# Sequence changes in an antibody Fv designed against toxin ParE1/3/4

The target was toxin ParE1/3/4 from Methylobacteriaceae.

Target sequence: MTIRTTRRANLDLIEIYMSGAVKFGNAHAEHYYAGLKTLLALLEERPQMARLRDEFVRPVRLYPYRAHVVAYIEQADGILIVRVLHGRQNWARHLT

Starting Fv, with the heavy and light chains each numbered sequentially: VH: EVQLLQSGAELVRPGALVKLSCKASGFTSGITLIHWVKQRPEQGLEWFGWIALEYGVTIYDPKFQGKASITADTSSNTAYLQLSSLTSEDTAVYYCAGYQLSSSFTYYWGQGTSVTVSS VL: DVLMTQTPLSLPVSLGDQASISCRSSQSLLNSNGTNFLEWYLQKPGQSPKLLIYKASNRASGVPDRFSGSGSGTDFTLKISRVEAEDLGVYYCFQGSPLPFTFGGGTKLEIK

Computed backbone of the complex, before any changes:
Amino acid sequence: MTIRTTRRANLDLIEIYMSGAVKFGNAHAEHYYAGLKTLLALLEERPQMARLRDEFVRPVRLYPYRAHVVAYIEQADGILIVRVLHGRQNWARHLT
Amino acid sequence: EVQLLQSGAELVRPGALVKLSCKASGFTSGITLIHWVKQRPEQGLEWFGWIALEYGVTIYDPKFQGKASITADTSSNTAYLQLSSLTSEDTAVYYCAGYQLSSSFTYYWGQGTSVTVSS
Amino acid sequence: DVLMTQTPLSLPVSLGDQASISCRSSQSLLNSNGTNFLEWYLQKPGQSPKLLIYKASNRASGVPDRFSGSGSGTDFTLKISRVEAEDLGVYYCFQGSPLPFTFGGGTKLEIK
């Protein structure tokens, strides 16, 4: 029902959009972000599509989207997006 | 009225490539999801992927990566299934099935496309 | 992959009988919000599959009330309270979370 984002996840999303727009133009950034929002809607409908990863400080689900990975957790009425980081970033440092 | 119209039957040789289509009409605004399902003769159903038509977001069963490529053309509201390196194991009826995210679930199935791989 | 096991494989009935079909998943289909992504389909001879039940217990639009689904977690049941000729065919359960999505092997409902 509801997709919530942490403050850090919001900043991640802004950075993804702005970086894409600077590097590849507004049309590219808009298309990339729209596809990401589509994926978030799919994850909200079926929160357990991605397996639960328990190797981090808090258990989290990770799902790839193109060059990024979405980290989220289930909630009673939806999902919480914890982070959206580039696939080559140091995930352990950012999921504490 | 929601309809999924699939392309016609295919008779192909081993090693060939085939591209099937599934045209969606009558879906309301929002995210339209198209599943692809395989049914071999006298056998059960096997899901192998889906696509969100509007933005081309795809999800595959890993077993079908390399065999199947699922794409979409948003302007024509059409999903495509491309099958490569065909063998007799690929002889099947291929269905597309669609629903709209948030207010529905899979309600509508195409009529199926028969693919026969024959040497 | 989640293995979906249906029993029986074949279910011969007389018209008017009650029928019951079981589906067991190799792992729980219960989400934290209390829903199970378990669907039931009927495929009549020569036809495409048709959705009967979604989220384990909800009848799809236009499905007669003689069909009911129940169960949670790993064990699910489809019941038909009074079998009619139009109900004959192969029934499949389907799980739609987690990936990859999988079907059961089918249960053929047929006249004995």
């Amino acid at each position: 029902m509801t997709i919530r984002t942490t403050r850090r996840a919001n900043l991640d999303l802004i950075e993804i959009y702005m970086s894409g727009a600077v590097k590849f133009g507004n049309a590219h950034a808009e298309h990339y972000y729209a596809g990401l929002k589509t994926l978030l809607a799919l994850l909200e409908e079926r929160p357990q599509m991605a397996r639960l990863r328990d190797e981090f400080v808090r258990p989290v689900r990770l799902y790839p989207y193109r060059a990024h990975v979405v980290a989220y957790i289930e909630q009673a009425d939806g999902i919480l997006i914890v982070r959206v980081l580039h696939g080559r970033q140091n995930w352990a440092r950012h999921l504490t | 009225e929601v309809q999924l119209l699939q392309s016609g039957a295919e008779l192909v040789r081993p090693g060939a490539l085939v591209k099937l289509s599934c045209k969606a009409s009558g879906f309301t605004s929002g995210i339209t999801l198209i599943h692809w399902v395989k049914q071999r003769p006298e056998q059960g159903l096997e899901w192998f992927g889906w696509i969100a038509l509007e933005y081309g977001v795809t999800i595959y069963d890993p077993k079908f990566q390399g065999k199947a490529s699922i794409t979409a053309d948003t302007s024509s509201n059409t999903a495509y299934l491309q099958l490569s390196s065909l063998t007799s194991e690929d002889t099947a009826v291929y269905y597309c099935a669609g629903y709209q995210l948030s207010s529905s679930f899979t309600y509508y199935w195409g009529q199926g496309t028969s693919v026969t791989v024959s040497s | 992959d989640v293995l979906m096991t249906q029993t029986p494989l074949s279910l011969p009935v007389s018209l008017g009988d009650q029928a019951s079909i079981s589906c067991r998943s190799s792992q729980s289909l219960l989400n934290s919000n209390g829903t199970n992504f378990l669907e039931w389909y009927l495929q009549k001879p020569g036809q495409s599959p048709k959705l009967l039940i979604y989220k384990a217990s909800n009848r799809a639009s236009g499905v007669p009330d003689r069909f009911s689904g129940s169960g949670s977690g790993t064990d699910f049941t489809l019941k038909i309270s009074r079998v009619e000729a139009e109900d004959l065919g192969v029934y499949y359960c389907f799980q739609g979370s987690p990936l990859p999505f999988t079907f059961g092997g089918g249960t053929k409902l047929e006249i004995k």

All structures and changes in binding were computational predictions, and none was checked by measurement.

## Trial 1: heavy I31G

Heavy I31G was judged a loss for predicted binding relative to the starting design. The isoleucine, in CDR-H1, had rested against T38 on a target helix, and the glycine variant could not be placed reliably. Glycine removes the side chain and frees the backbone, either of which may have unsettled the loop. The change was discarded.

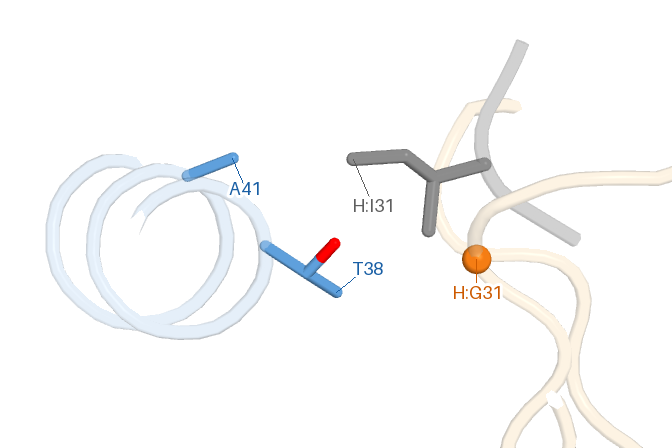
Heavy I31G near target T38 and A41, with the old side chain in gray, the new one in orange and target residues in blue. Only one of the repeated predictions is pictured each time, with dashes for its possible hydrogen bonds; the text goes by what most predictions agree on, which may be fewer bonds.

## Trial 2: heavy Y99F

The change evaluated was heavy Y99F, and the variant was predicted to bind far more loosely than the parent sequence. This CDR-H3 tyrosine had hydrogen-bonded to target E45 and lain against it. With phenylalanine, no dependable binding mode emerged. Because the ring remained, the loss pointed to the hydroxyl, a good donor for a carboxylate. Tyrosine was retained.

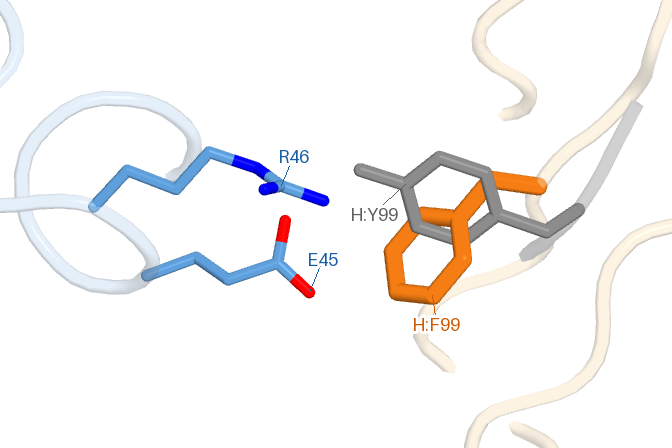
Heavy Y99F, overlaid on the parent's pose, with target E45 and R46.

## Trial 3: light N33R

According to the model, light N33R raised affinity for the target. The CDR-L1 asparagine had only grazed target A76. Arginine formed a salt bridge with target E44, hydrogen-bonded to its backbone and packed against target P47 and A76. Its length and positive charge appeared to suit the acidic end of this helix. The change entered the parent sequence.

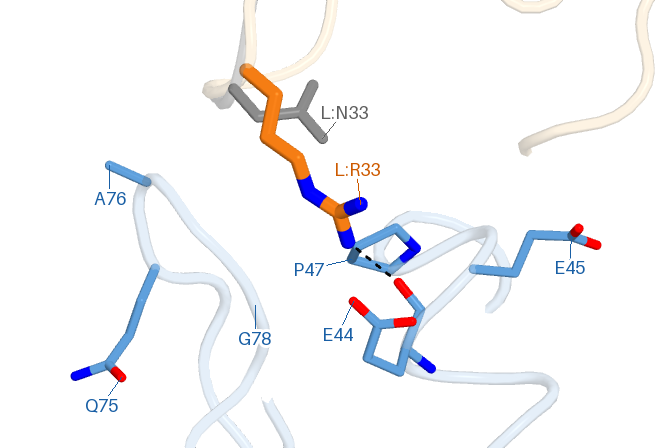
Light N33R with target E44, E45, P47, Q75, A76 and G78.

## Trial 4: heavy I59V

After heavy I59V, the binder showed a loss in computed affinity relative to the parent sequence. The CDR-H2 isoleucine had packed against target M49 and Y63, whereas valine only brushed Y63. Light S32 also lost a hydrogen bond to the backbone of target Q75. Valine, one carbon smaller, probably underfilled this hydrophobic patch, and it was not kept.

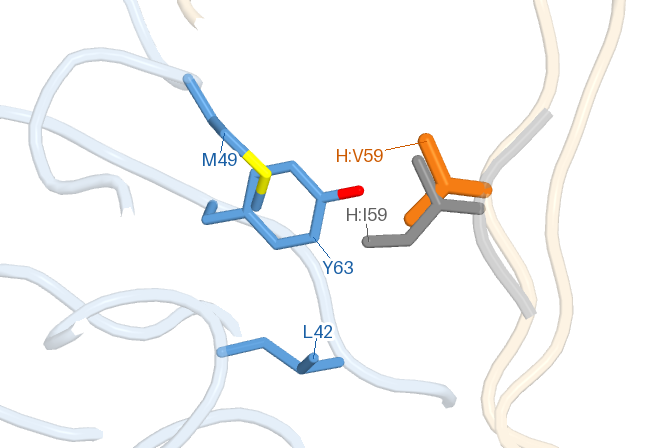
Heavy I59V with target L42, M49 and Y63.

## Trial 5: heavy L101M

Taking on heavy L101M was predicted to weaken binding. At this CDR-H3 position, leucine and methionine both lay against target A41, L42 and E45, so the contacts did not explain the result. The more flexible methionine may have been costlier to hold against the helix. Leucine stayed.

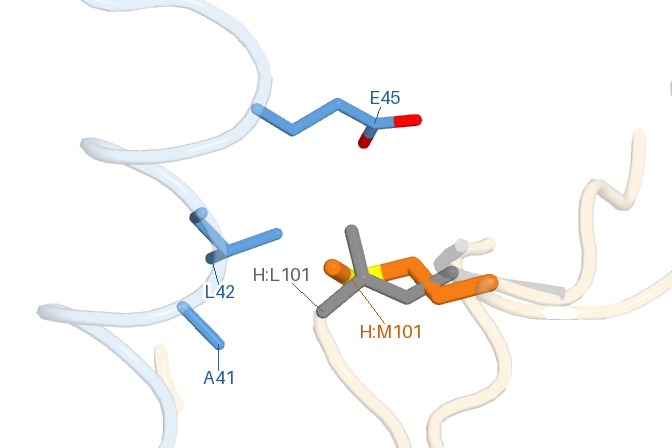
Heavy L101M beside target A41, L42 and E45.

## Trial 6: heavy F105Y

Heavy F105Y was judged neutral for predicted binding. The CDR-H3 phenylalanine had made no consistent contact with the target, and tyrosine reached only the fringes of target E45 and R46. The added hydroxyl apparently found no useful partner, and the parent sequence was left unchanged.

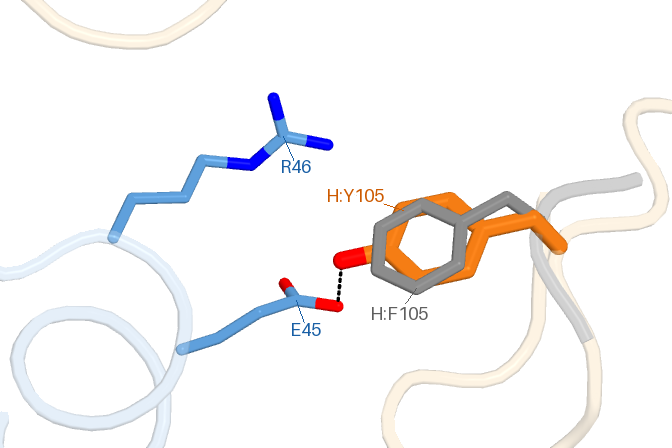
Heavy F105Y near target E45 and R46.

## Trial 7: heavy Y99F

Heavy Y99F was evaluated with light N33R now present, and it gave a far looser modelled binder than the parent sequence. Removing the hydroxyl that bonded to target E45 again left the complex without a reliable arrangement. The arginine's contacts nearby evidently could not compensate, and the change was rejected.

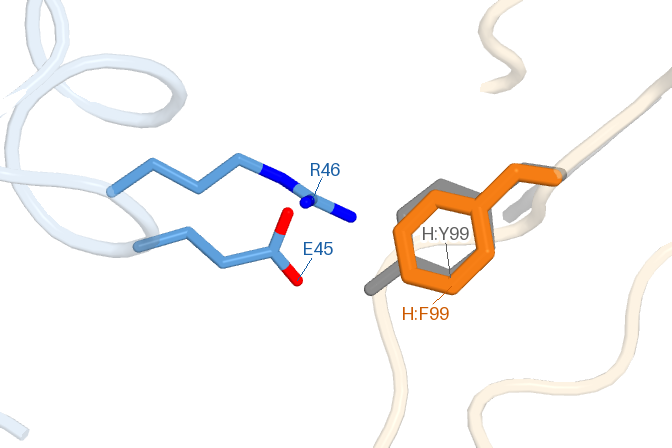
Heavy Y99F, superimposed on the parent's pose, beside target E45 and R46.

## Trial 8: heavy Y99L

Per the model, heavy Y99L sharply lowered affinity. Leucine offered neither the hydroxyl nor the ring with which tyrosine had engaged target E45, and no trustworthy pose was found. Together with the phenylalanine results, this suggested that hydrophobic bulk alone was insufficient opposite the glutamate. Tyrosine remained in place.

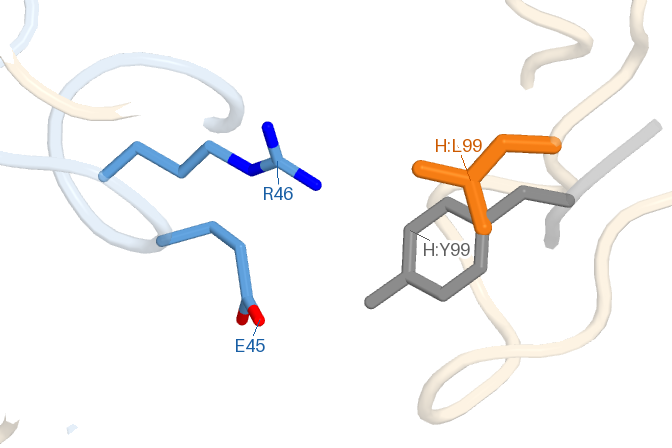
Heavy Y99L with target E45 and R46.

## Trial 9: light F101Y

After light F101Y, predicted affinity fell far below that of the parent sequence. The CDR-L3 phenylalanine had rested on target M49, but the tyrosine variant could not be positioned with confidence. A hydroxyl at this nonpolar contact may have been crowded, or buried without a partner. The change was dropped.

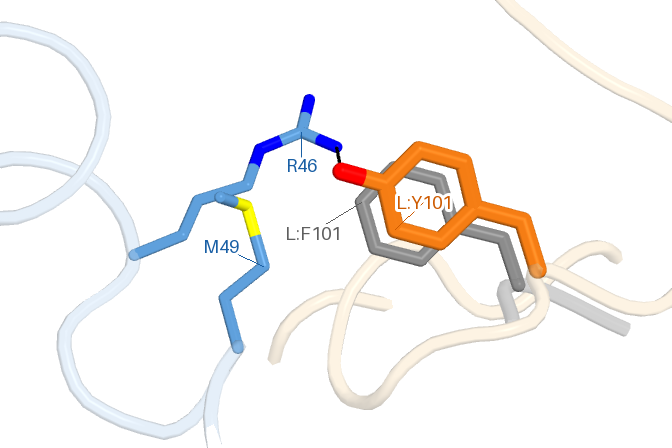
Light F101Y with target R46 and M49.

## Trial 10: light S97N

Adopting light S97N was expected to cause a large loss of binding. The CDR-L3 serine had only skimmed target Q48 and M49. Asparagine packed against Q48 and hydrogen-bonded to it and to the M49 backbone. Elsewhere, light R33 gained contact with target M1, while light S32 lost its bond to the backbone of target Q75.

These mostly added contacts did not account for so large a loss, although strain or the cost of desolvating the amide may have contributed. Serine was kept.

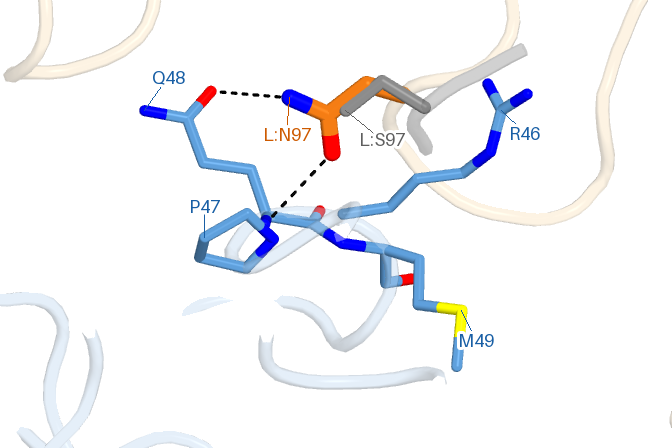
Light S97N alongside target R46, P47, Q48 and M49.

## Trial 11: heavy Y55F

Heavy Y55F was judged a major setback for predicted binding. The CDR-H2 tyrosine had lain across target H31, A34 and G35, where the small alanine and glycine leave room for a ring. The phenylalanine variant had no well-defined placement. This implied a role for the hydroxyl, though no hydrogen bond to the target had been seen to explain it. The change was discarded.

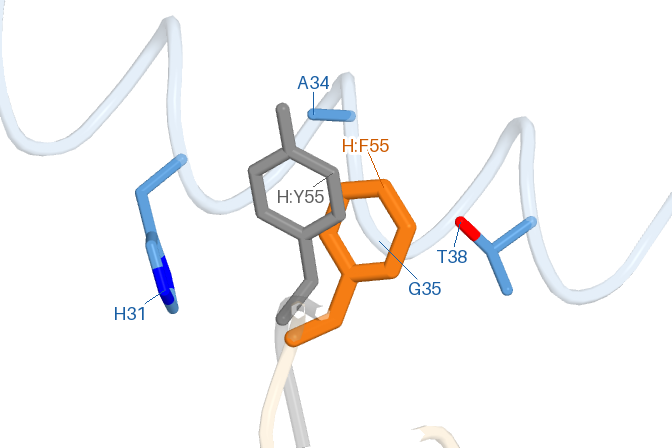
Heavy Y55F, overlaid on the parent's pose, with target H31, A34, G35 and T38.

## Trial 12: heavy S102D

The change under evaluation was heavy S102D, and the result was a looser predicted binder than the parent sequence. The backbone of this CDR-H3 serine had hydrogen-bonded to target E45, whereas aspartate made only marginal contact with it. Repulsion between the carboxylates plausibly disrupted the bond. Serine was retained.

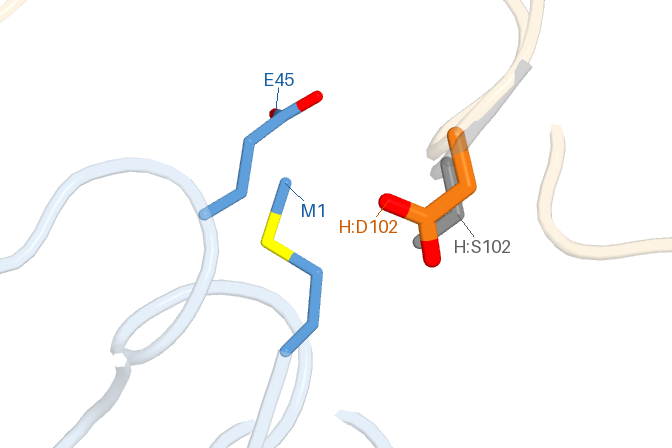
Heavy S102D with target M1 and E45.

## Trial 13: light N31D

According to the model, light N31D increased affinity. The CDR-L1 asparagine had been in faint contact with target Q48 and E74. Aspartate settled against Q48, although it also put a negative charge near E74. Closer packing, or perhaps a better-organized loop, seemed to outweigh that repulsion. The change joined light N33R in the parent sequence.

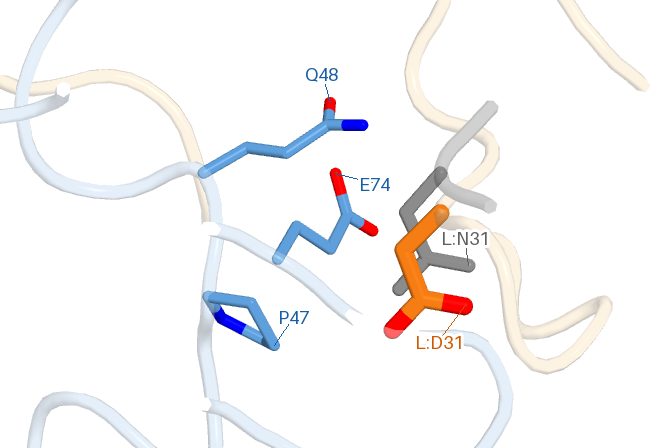
Light N31D with target P47, Q48 and E74.

## Trial 14: light F37H

After light F37H, computed affinity was roughly on a par with the parent sequence. Both rings at this CDR-L1 position packed against target R46, and in the variant light F101 also reached R46. A smaller, more polar ring thus appeared adequate but brought no advantage, and phenylalanine stayed.

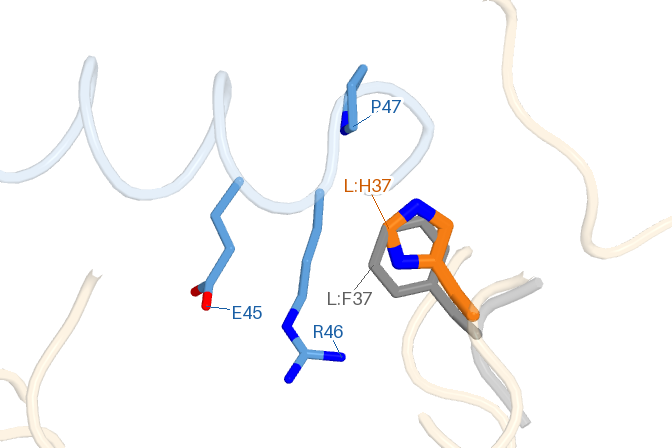
Light F37H beside target E45, R46 and P47.

## Trial 15: light P98I

Taking on light P98I was predicted to improve binding. Proline and isoleucine alike only grazed target Q48 and M49 from CDR-L3, and the gains appeared elsewhere. Light S97 formed a backbone-to-backbone hydrogen bond with target M49, light D31 packed against target P47, and light F37 met target E45. Releasing the proline's constraint may have let the loop align better with the target backbone. The change was carried forward.

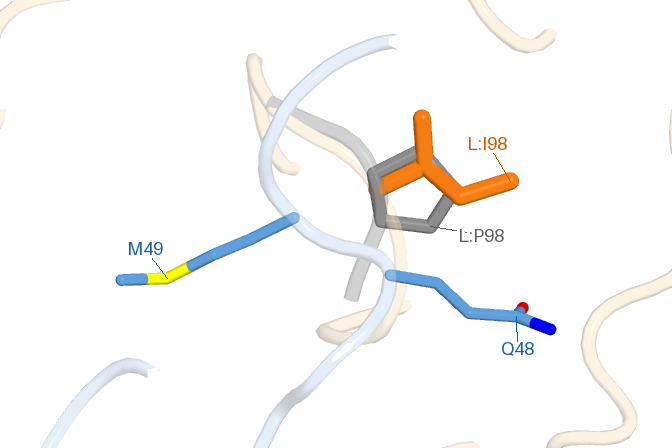
Light P98I with target Q48 and M49.

## Trial 16: heavy E54Q

Heavy E54Q was judged neutral for modelled binding. Glutamate and glutamine each made only glancing contact with target T38 from CDR-H2, while heavy W50 exchanged its contact with target M49 for one with target R46. Charge seemed to matter little at this peripheral position, and the change was not adopted.

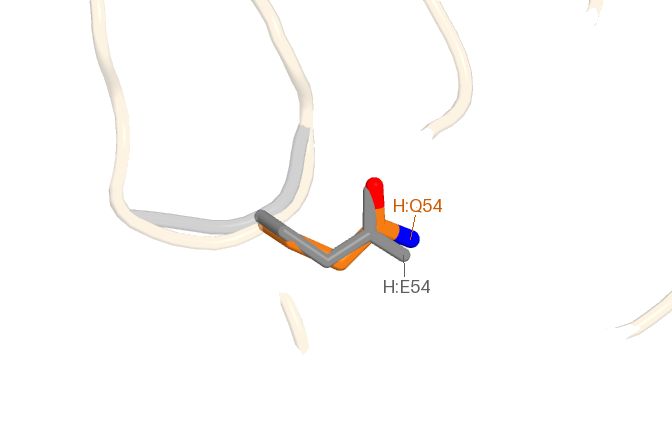
Heavy E54Q, with no target residue near enough to be drawn.

## Trial 17: light F37H

Light F37H was evaluated with light P98I now present, and the variant was predicted to bind about as tightly as the parent sequence. Phenylalanine had packed against target E45 and R46, whereas histidine only brushed target E45 and P47. However, heavy W50 and light F101 gained contact with target R46, and light S97 hydrogen-bonded to target Q48, possibly offsetting the local loss. Phenylalanine was again kept.

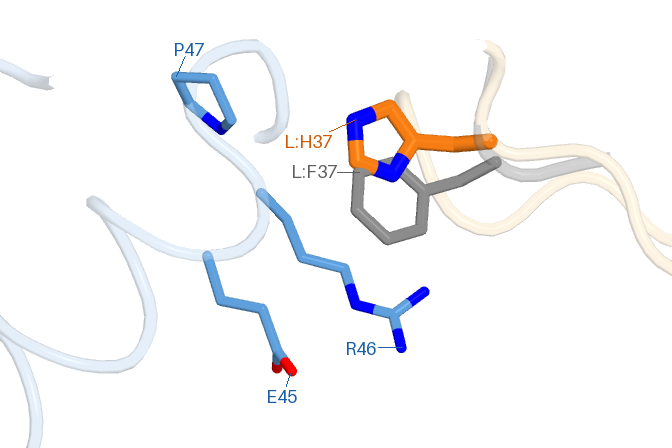
Light F37H with target E45, R46 and P47.

## Trial 18: heavy L33V

Per the model, heavy L33V left affinity essentially unaltered. The CDR-H1 leucine had rested against target L42, which the shorter valine scarcely reached. The contact may have been dispensable because heavy W50 and L101 also covered that residue. The change was not carried forward.

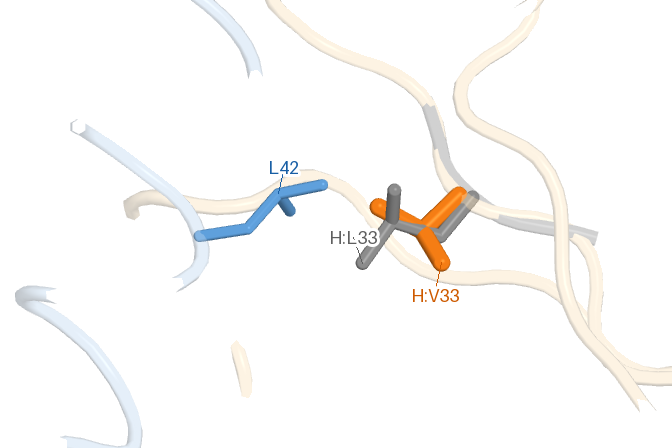
Heavy L33V with target L42.

## Final design: light N31D/N33R/P98I

The best design carried light N31D/N33R/P98I with an unchanged heavy chain. It was predicted to bind far better than the starting Fv, and its interface was modelled with confidence.

Final sequence: VH: EVQLLQSGAELVRPGALVKLSCKASGFTSGITLIHWVKQRPEQGLEWFGWIALEYGVTIYDPKFQGKASITADTSSNTAYLQLSSLTSEDTAVYYCAGYQLSSSFTYYWGQGTSVTVSS VL: DVLMTQTPLSLPVSLGDQASISCRSSQSLLDSRGTNFLEWYLQKPGQSPKLLIYKASNRASGVPDRFSGSGSGTDFTLKISRVEAEDLGVYYCFQGSILPFTFGGGTKLEIK

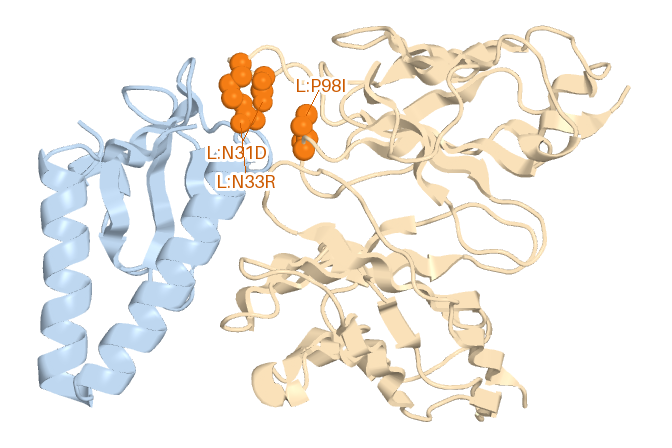
The whole final complex, with the target in pale blue, the binder in pale orange and the side chains of light N31D/N33R/P98I as orange spheres.

## What the predictions favored

Along the target helix from H31 to E45, the predictions favored hydrophobic and aromatic heavy-chain residues. Heavy I31 covered target T38, heavy Y55 lay over target H31, A34 and G35, and heavy L101 met target A41, L42 and E45. Heavy W50 and V57 added packing but were never varied. Tyrosine was strongly preferred to phenylalanine at heavy 55, and to both phenylalanine and leucine at heavy 99, where it hydrogen-bonded to target E45.

The patch formed by target M49 and Y63 suited closely fitting nonpolar side chains, with isoleucine at heavy 59 and phenylalanine at light 101, alongside the untested light L99. The target loop from R46 to M49 was held by hydrogen bonds from heavy Y107 and the backbones of light L30, G96, S97 and L99. Isoleucine was favored over proline at light 98, apparently through its effect on neighboring residues.

In CDR-L1, the predictions favored aspartate at light 31, next to the light S32 hydrogen bonds with target E74, and the long, positive arginine at light 33. In the final model that arginine bonded to the backbone of target E44 and E45 without its earlier salt bridge, so reaching the helix end may have mattered more than pairing charges.

The predictions argued against removing either tyrosine hydroxyl at heavy 55 and 99, adding a hydroxyl at light 101, or placing asparagine at light 97. Less severely, they disfavored smaller residues at heavy 31 and 59, methionine at heavy 101, and aspartate at heavy 102 beside target E45. The conservative changes tried at heavy 33, 54 and 105 and at light 37 were tolerated without predicted benefit.